# Mutating an antibody Fv against sirohydrochlorin cobaltochelatase

The target is sirohydrochlorin cobaltochelatase from Saccharolobus islandicus.

Target sequence: MLGVLLVLHGSKIPEWKDVGIKYAEYLSRYFNLVEFGFLEFNKPTLSEALSNLLAKGANKIVVVPLLFATGTHFKRDIPRLLGIDGDEKKIQYMGKEIEIIIADPLGFDEKIGEVLVKRVNETYNKNY

Starting Fv, numbered sequentially along each chain: VH: QVQLVQSGAEVKKPGASVKVSCKASGYTISDYQMHWVRQAPGQGLEWMGRINVVIGMKKYAPRLQDRVTMTRDTSTSTVYMELSSLRSEDTAVYYCAREELTGILYWGQGTTVTVSS VL: DVVMTQSPLSLPVTLGQPASISCKSSQSVRHSNGDNYLNWFQQRPGQSPRRLIYWASDRDSGVPDRFSGSGSGTDFTLKISRVEAEDVGVYYCMQDLKSPYTFGQGTRLEIK

Here is the predicted structure of the unmutated complex.
Amino acid sequence: MLGVLLVLHGSKIPEWKDVGIKYAEYLSRYFNLVEFGFLEFNKPTLSEALSNLLAKGANKIVVVPLLFATGTHFKRDIPRLLGIDGDEKKIQYMGKEIEIIIADPLGFDEKIGEVLVKRVNETYNKNY
Amino acid sequence: QVQLVQSGAEVKKPGASVKVSCKASGYTISDYQMHWVRQAPGQGLEWMGRINVVIGMKKYAPRLQDRVTMTRDTSTSTVYMELSSLRSEDTAVYYCAREELTGILYWGQGTTVTVSS
Amino acid sequence: DVVMTQSPLSLPVTLGQPASISCKSSQSVRHSNGDNYLNWFQQRPGQSPRRLIYWASDRDSGVPDRFSGSGSGTDFTLKISRVEAEDVGVYYCMQDLKSPYTFGQGTRLEIK
């Protein structure tokens, strides 16, 4: 059973959690098992989100970072927090083998660019 | 400041078990892994395994997996390492070591375990 | 298991002179992401280990800049540009790419 783990950076500013929830709800329109987790500052933690997916019966997990680049969080933090060593794609949890694959960060995407254009136009139109 | 405080020295006979505690305090990321590393007298360092302190997920060194058990108590921020069927070659200083985002960074003061008949 | 081999095992050094410690792994400790999962620890007499270097070349906060790490794949070096009396102790390399994590045998640095 496929689980989706949305990874968020987190923030001391409360509004960030609300944004994360909205993206998780969006993903839930397309996937049955979706959880989100924060790297810092907020709950649930990444480990808690993983545990929730496993409790719901997920045994194949796609980890989706809401990050633009491959910096420290993508390369090191996410695998380490999930208990993944090296290029392993499998972990053992409570006697069960779980397959975990980490998706690439967002990077450049034309759909993200379209959102940026929209923001420019909206801001200009409100002020000029 | 992250601090790791371990339980006191132990003297055990062959065949017994030992359980060492490690209590974490200070500012820290709540989602982390605790490692155990031992050092026999005059010898180098040996990684024993790790435990995720939030969910209890474990990985043990294959040489020790039949004898080592790691547990945690999230309410007290304490991790335990138990080694059973002790032998004289298990005489060592046992360290807990906290993994931060860049790997193992903070170390406890060490717990001396002496196994003698 | 990844075997980590250090040389030399004993390193007497005159104060103010450079020191160099080699660490070789039996297989690459370079992750597919391009980083080397190689760490250097210092253990002063009677103390717990202290990390100096992570990811082969990144110095931890509070570590003097006379310490530097270099290398890639299977060959790594720790250098001390000017040895000070406080540098006495045992130095270990460690790989944390593949479980079980493994240490080198240690290099004992002494002032002669």
């Amino acid at each position: 059973m496929l689980g989706v783990l949305l990874v968020l950076h987190g923030s001391k500013i409360p509004e960030w959690k609300d944004v994360g929830i909205k993206y998780a709800e969006y993903l839930s329109r397309y996937f049955n098992l979706v959880e989100f987790g924060f790297l810092e500052f907020n709950k649930p933690t990444l480990s808690e989100a993983l545990s929730n997916l496993l409790a719901k019966g997920a045994n194949k997990i796609v980890v989706v970072p809401l990050l633009f680049a491959t910096g420290t969080h993508f390369k090191r933090d996410i695998p380490r927090l999930l208990g993944i060593d090296g290029d392993e794609k499998k972990i053992q949890y409570m006697g069960k083998e779980i397959e975990i694959i980490i998706a690439d960060p967002l990077g450049f995407d034309e759909k993200i660019g379209e959102v940026l254009v929209k923001r420019v136009n909206e801001t200009y139109n409100k002020n000029y | 400041q992250v601090q790791l405080v371990q339980s006191g020295a132990e003297v055990k006979k062959p065949g017994a078990s030992v359980k060492v505690s490690c209590k974490a305090s200070g500012y820290t990321i709540s989602d982390y892994q605790m490692h155990w590393v031992r050092q026999a007298p005059g010898q180098g360092l040996e990684w024993m395994g790790r435990i995720n302190v939030v969910i209890g997920m474990k990985k043990y060194a294959p040489r020790l997996q039949d004898r080592v058990t790691m547990t945690r108590d999230t309410s007290t921020s304490t991790v335990y390492m138990e080694l059973s069927s002790l032998r004289s070659e298990d005489t060592a200083v046992y360290y807990c070591a906290r993994e931060e985002l860049t790997g193992i960074l903070y170390w406890g003061q060490g717990t001396t375990v002496t196994v003698s008949s | 298991d990844v075997v980590m081999t250090q040389s030399p095992l004993s390193l007497p050094v005159t104060l103010g002179q450079p020191a160099s410690i080699s660490c070789k792994s039996s297989q690459s400790v370079r992750h597919s992401n391009g980083d080397n999962y190689l760490n250097w620890f210092q253990q002063r007499p009677g103390q717990s280990p202290r990390r100096l270097i992570y990811w082969a070349s990144d110095r931890d906060s509070g570590v003097p800049d006379r310490f530097s790490g270099s290398g890639s794949g299977t060959d790594f070096t720790l250098k001390i540009s000017r040895v000070e009396a406080e540098d006495v102790g045992v130095y270990y390399c460690m790989q944390d790419l593949k479980s079980p994590y493994t240490f080198g045998q240690g290099t004992r640095l002494e002032i002669k």

All structures and effects here come from computer predictions, not from measurements.

## Step 1: heavy-chain N52K + M57Q

In the starting Fv, the first parent sequence, heavy-chain Asn52 hydrogen-bonds to target Ser47, and Met57 rests against target Ile91 and Tyr93. How is predicted binding affected by N52K + M57Q?

Negatively, so the parent sequence stays. The variant cannot be placed reliably on the target. Lysine may be too long for the asparagine's site, or glutamine too polar for the methionine's hydrophobic neighbours.

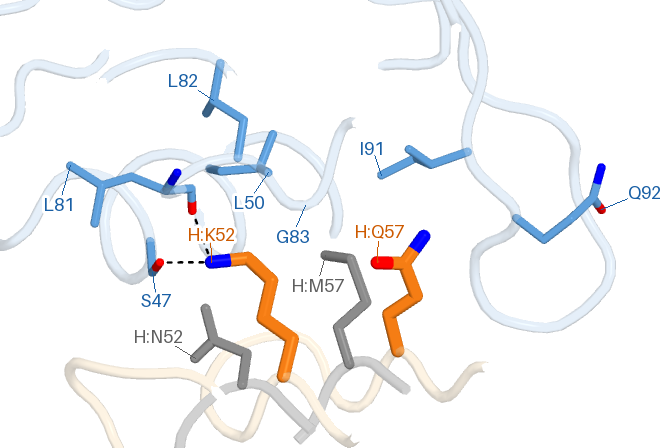
Heavy-chain N52K + M57Q near target Ser47, Leu81 and Ile91, with old side chains gray, new ones orange and target residues blue. Dashes in these pictures mark polar contacts in a single prediction; only those that persist from model to model count as bonds in the text.

## Step 2: light-chain W55Q + Y101W

Light-chain Trp55 lies against target Arg76, while Tyr101 touches and hydrogen-bonds to target Asp85. Is W55Q + Y101W good or bad for modelled binding?

Good, and this variant becomes the parent sequence. Gln55 keeps the Arg76 contact and adds a hydrogen bond, while Trp101 leans on target Arg80. Either that bond or the broad indole ring meeting an arginine could explain the gain.

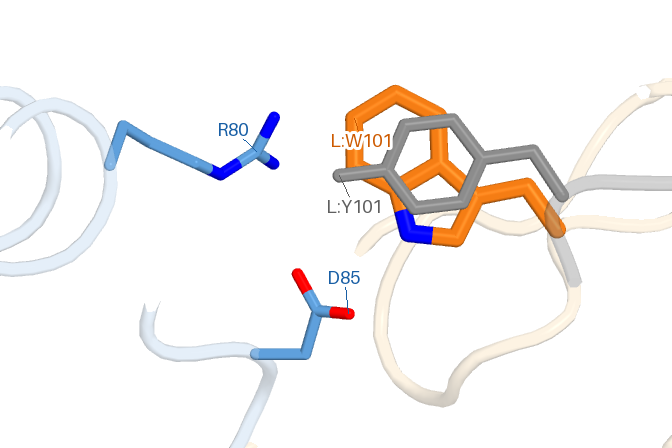
Light-chain Y101W beside target Arg80 and Asp85.

## Step 3: light-chain R30L + Q55W

Light-chain Arg30 has no lasting contact with the target, and Gln55 touches and hydrogen-bonds to target Arg76. Would R30L + Q55W make the binder better?

Probably not; predicted binding looks unchanged, and the parent sequence stays. Leu30 finds no steady partner, and Trp55 meets Arg76 without the hydrogen bond. That bond seems dispensable, which suggests that Y101W mattered more in step 2.

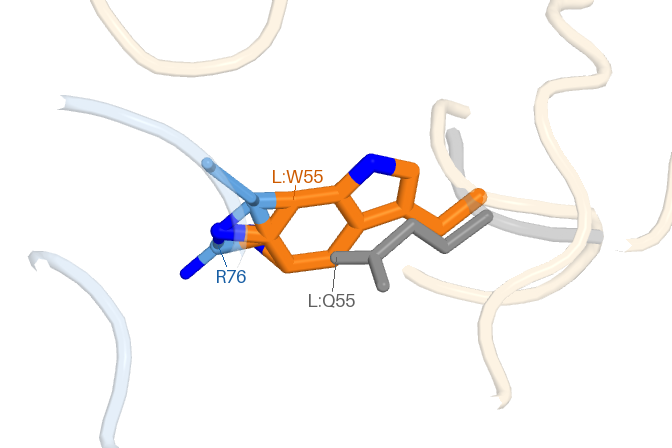
Light-chain Q55W beside target Arg76.

## Step 4: light-chain H31N + S32H

Light-chain His31 sits against target Gly86 and hydrogen-bonds to its backbone, while Ser32 bonds to target Asp87. Does predicted binding get worse or better with H31N + S32H?

Far worse, most likely, and the pair is dropped. No dependable arrangement of the complex emerges. Asparagine may not replace the ring's fit against Gly86, or histidine may crowd the serine's place.

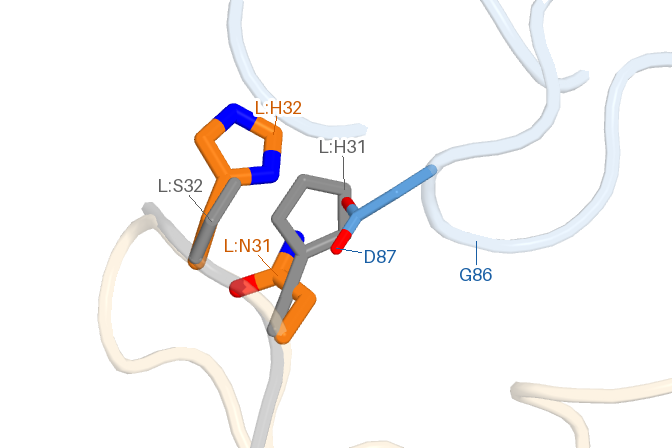
Light-chain H31N + S32H near target Gly86 and Asp87.

## Step 5: heavy-chain I55N + M57W

Heavy-chain Ile55 contacts target Ser47 and Ser51, and Met57 contacts target Ile91 and Tyr93. Is this binder improved by I55N + M57W?

It appears not; predicted binding worsens sharply, and neither mutation is kept. The structure is too uncertain to show new contacts. A rigid tryptophan may not fit where flexible methionine does, though the polar Asn55 could also contribute.

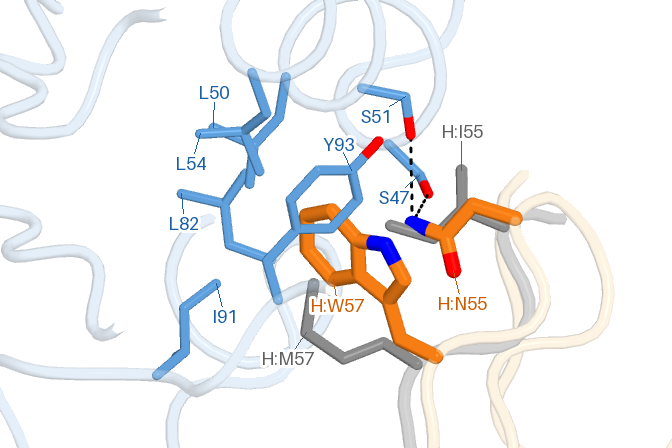
Heavy-chain I55N + M57W near target Ser47, Ser51, Ile91 and Tyr93.

## Step 6: heavy-chain Y32I + light-chain S32R

Heavy-chain Tyr32 lacks a consistent target partner, whereas light-chain Ser32 hydrogen-bonds to target Asp87. How does Y32I + S32R affect computed binding?

Negatively, so the parent sequence stands. Arg32 forms a salt bridge with Asp87 and Ile32 stays unengaged, but heavy-chain Gln33 loses its bond to the backbone of target Arg80. The new charge pair may not repay a disturbance of the loops by either mutation.

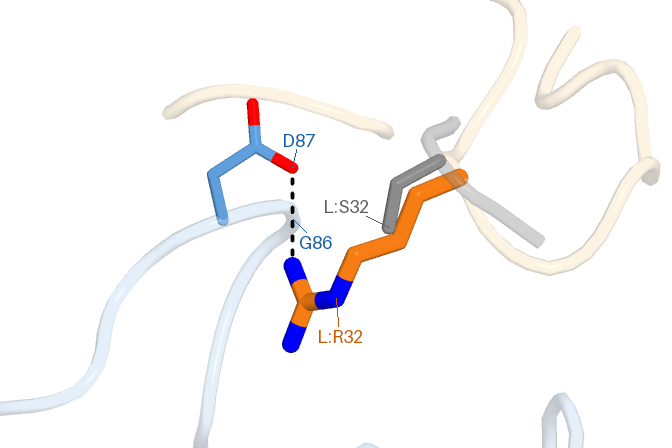
Light-chain S32R beside target Gly86 and Asp87.

## Step 7: light-chain N33S + Q55W

Light-chain Asn33 rests on target Lys75, and Gln55 touches and hydrogen-bonds to target Arg76. Good or bad for predicted binding: N33S + Q55W?

Good, and both enter the parent sequence. Ser33 meets target Thr72, Trp55 lies against Arg76, and light-chain His31 and Ser32 gain contacts with target Asp87. Since Q55W brings no evident gain in step 3, serine is the likelier contributor, perhaps because its small size lets the loop settle.

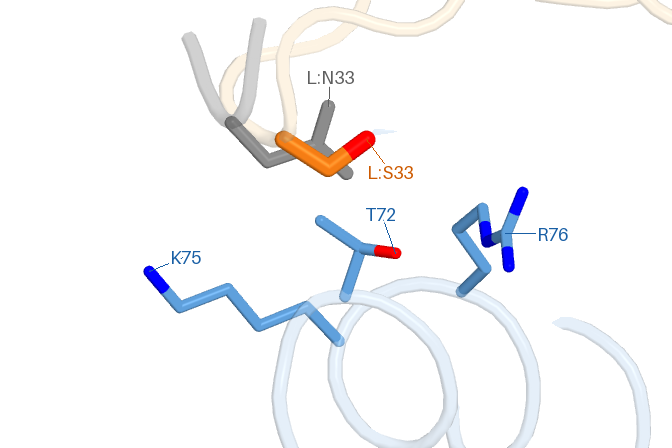
Light-chain N33S near target Thr72, Lys75 and Arg76.

## Step 8: light-chain S33K + Y37W

Light-chain Ser33 touches target Thr72, and Tyr37 lies against target Arg76 and Arg80. Would S33K + Y37W make a better binder?

Probably not; modelled binding looks about the same, and the pair is set aside. Lys33 reaches target Phe74 and forms a salt bridge with target Asp104, while Trp37 meets target Lys75 and Arg76. Losses elsewhere, including heavy-chain contacts with target Gly83, may cancel these gains.

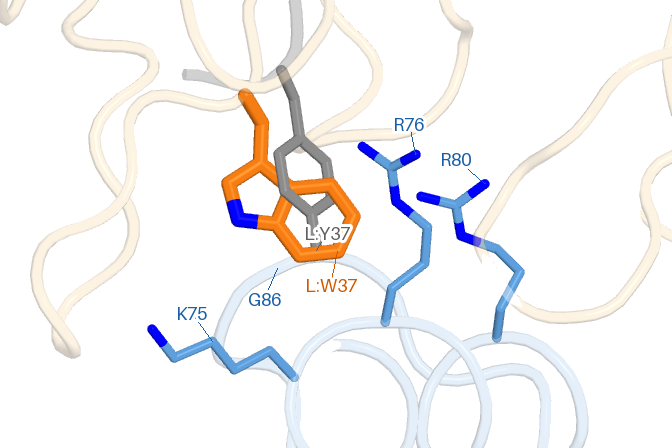
Light-chain Y37W near target Lys75, Arg76 and Arg80.

## Step 9: heavy-chain D31W + I55A

Heavy-chain Asp31 hydrogen-bonds to target Thr45 and Ser47 and to the target backbone at Leu46 and Ser47. Heavy-chain Ile55 contacts target Ser47 and Ser51. Is binding expected to get worse or better with D31W + I55A?

Much worse, most likely, so the parent sequence stays. Trp31 covers target Thr45, Ser47 and Glu48 and still bonds to Ser47, but the backbone bonds vanish. Ala55 only grazes the serines. Aspartate suits the exposed backbone amides at the start of a helix, so losing that cap is a plausible cost, alongside the reduced packing.

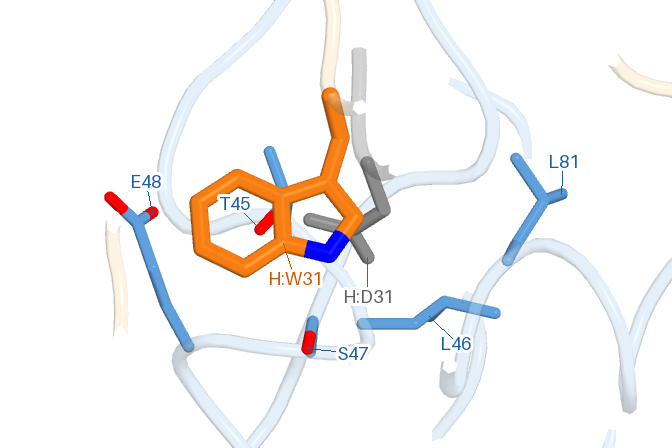
Heavy-chain D31W near target Thr45, Leu46, Ser47 and Glu48.

## Step 10: heavy-chain D31L + light-chain W101Y

Heavy-chain Asp31 makes those same bonds and touches target Leu81, while light-chain Trp101 now hydrogen-bonds to target Asp85. Is the binder improved by D31L + W101Y?

It appears not; computed binding falls steeply, and both mutations are discarded. The Fv's placement is uncertain. Leucine's side chain cannot hydrogen-bond, and W101Y undoes part of step 2, so either could be responsible.

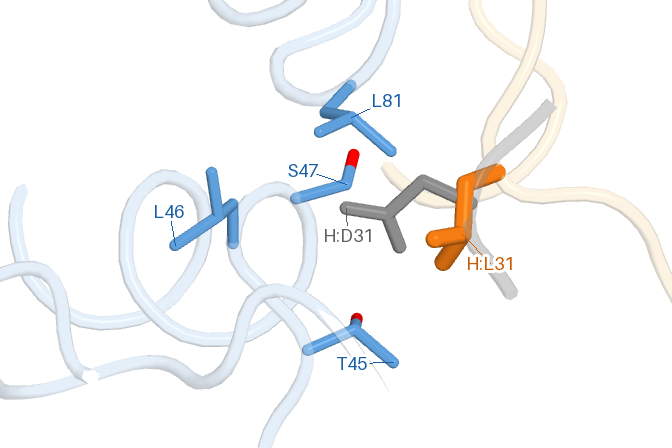
Heavy-chain D31L near target Thr45, Leu46, Ser47 and Leu81.

## Step 11: heavy-chain Q33G + R50I

Heavy-chain Gln33 hydrogen-bonds to the target backbone at Arg80 and Leu81. Heavy-chain Arg50 bonds to the backbone of target Gly83 and forms a salt bridge with target Asp85. How is predicted binding affected by Q33G + R50I?

Very negatively, and the parent sequence is retained. No trustworthy complex results. Neither replacement offers a polar side chain, so these target groups probably lose their partners.

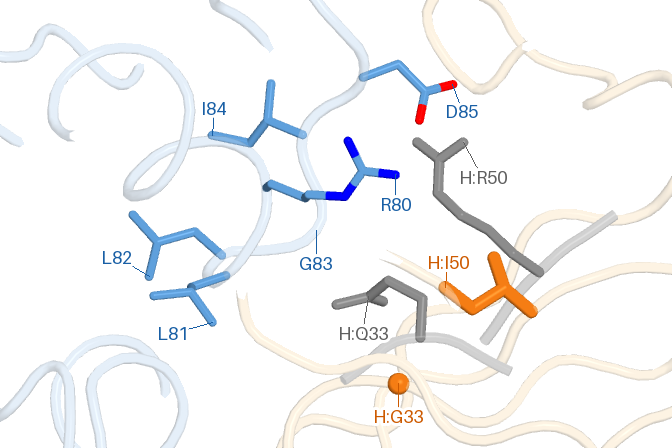
Heavy-chain Q33G + R50I near target Arg80, Leu81, Gly83 and Asp85.

## Step 12: heavy-chain E99W + light-chain W55Y

Heavy-chain Glu99 forms a salt bridge with target Arg80, and light-chain Trp55 rests on target Arg76. Is E99W + W55Y good or bad for modelled binding?

Very bad, so neither is carried forward. Trp99 presses against target Asp77, Arg80 and Leu81, while Tyr55 touches both arginines and bonds to the Arg76 backbone. Because light-chain position 55 accepts both glutamine and tryptophan, trading the salt bridge for bulk is the likelier cause.

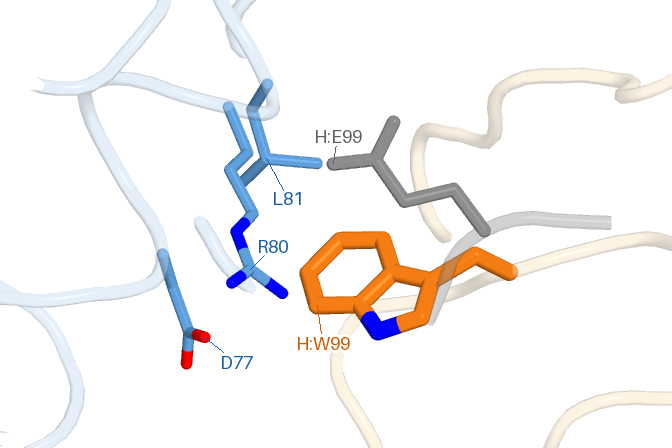
Heavy-chain E99W near target Asp77, Arg80 and Leu81.

## Step 13: light-chain L97Y

The backbone of light-chain Leu97 hydrogen-bonds to that of target Gly86. Would L97Y make the binder better?

Probably, yes, though the predicted gain is slight. The mutation joins the parent sequence. Tyr97 keeps the backbone bond, lies against target Gly86 and Asp87, and hydrogen-bonds to Asp87. A ring with a hydroxyl seems to suit this polar loop a little better than leucine does.

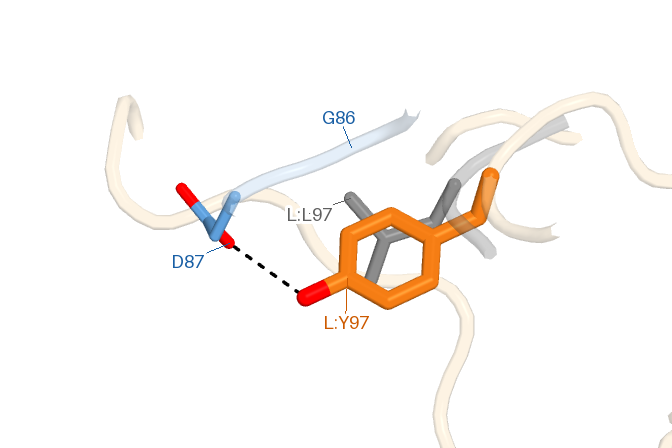
Light-chain L97Y beside target Gly86 and Asp87.

## Step 14: heavy-chain I55P + light-chain Y37F

Heavy-chain Ile55 touches target Ser47, Glu48 and Ser51, and light-chain Tyr37 touches target Arg76 and Arg80. Does computed binding get worse or better with I55P + Y37F?

Most likely neither, and the parent sequence stays. Phe37 keeps both arginine contacts, suggesting that the ring suffices, while Pro55 disengages. The Fv shifts: heavy-chain Asp31 loses hydrogen bonds as heavy-chain Val53 meets target Ser47 and Leu82, which may compensate.

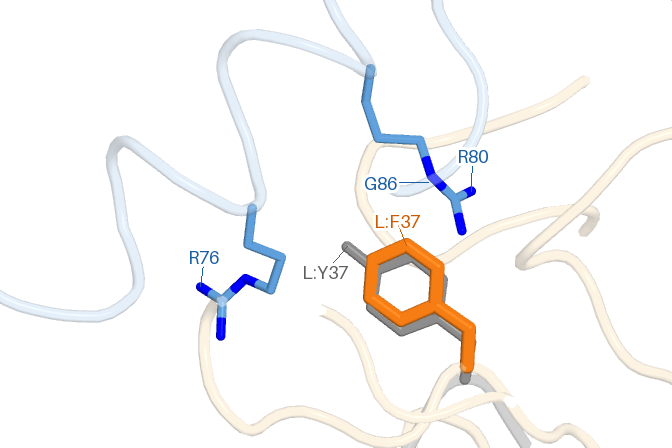
Light-chain Y37F near target Arg76, Arg80 and Gly86.

## Step 15: light-chain K98Y

Light-chain Lys98 only brushes target Asp85. Is this binder improved by K98Y?

It appears not; predicted binding hardly changes, and lysine stays. Tyr98 makes no sustained contact, so this side chain probably matters little. Neighbouring light-chain Ser99 loses its bonds to Asp85 without evident cost, perhaps offset by new packing elsewhere.

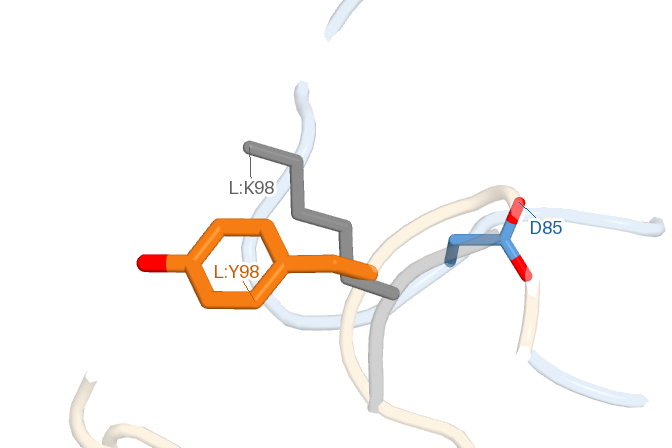
Light-chain K98Y near target Asp85.

## Step 16: light-chain S32K + S99Y

Light-chain Ser32 and Ser99 hydrogen-bond to target Asp87 and Asp85 respectively, each through both backbone and side chain. How does S32K + S99Y affect predicted binding?

Very negatively, and the pair is dropped. The complex is too uncertain for contacts to be assigned. Since Ser99's bonds seem expendable in step 15, crowding by either larger side chain or the loss of Ser32's bonds is a likelier explanation.

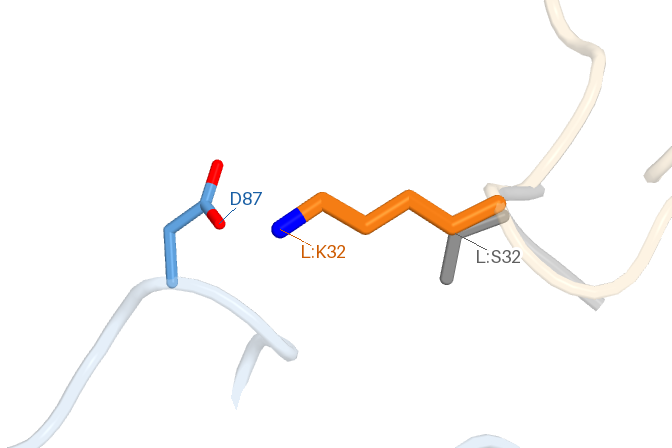
Light-chain S32K near target Asp87, with the old binder laid onto the new pose.

## The best design and what the target wants

The best design is the step 13 variant, which differs from the start by light-chain N33S + L97Y + Y101W. Its predicted binding is far better than the start's, and its interface is modelled with moderate confidence.

Its sequence is: VH: QVQLVQSGAEVKKPGASVKVSCKASGYTISDYQMHWVRQAPGQGLEWMGRINVVIGMKKYAPRLQDRVTMTRDTSTSTVYMELSSLRSEDTAVYYCAREELTGILYWGQGTTVTVSS VL: DVVMTQSPLSLPVTLGQPASISCKSSQSVRHSSGDNYLNWFQQRPGQSPRRLIYWASDRDSGVPDRFSGSGSGTDFTLKISRVEAEDVGVYYCMQDYKSPWTFGQGTRLEIK

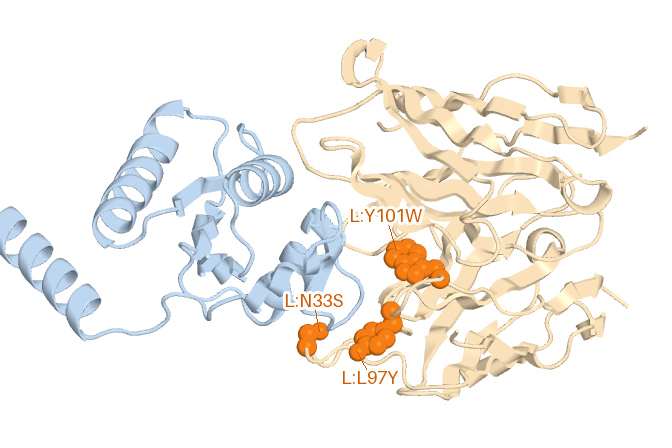
The whole final complex, with the target pale blue, the binder pale orange and side chains that differ from the start as orange spheres.

In the heavy chain, the predictions favor well-matched polar groups: Asp31 at the helix start around target Ser47, Glu99 opposite target Arg80, and Gln33 with Arg50 near target Gly83 and Asp85. They also favor keeping Asn52 by target Ser47 and the flexible, hydrophobic Met57 against target Tyr93.

In the light chain, they favor His31, a small Ser32 and Ser99, Tyr97 and Trp101 along the target's acidic loop from Asp85 to Asp87, with serine at light-chain position 33. An aromatic ring at light-chain position 37 and tryptophan or glutamine at 55 suit target Arg76. Light-chain Asp35 and Asp96 form salt bridges with target Arg76 and Arg80, though no step tests them.

The predictions disfavor replacing heavy-chain Asp31, Arg50 or Glu99 with hydrophobic residues, and enlarging light-chain Ser32, even to add a complementary charge. Most of these preferences rest on paired mutations, so each position's share remains an inference.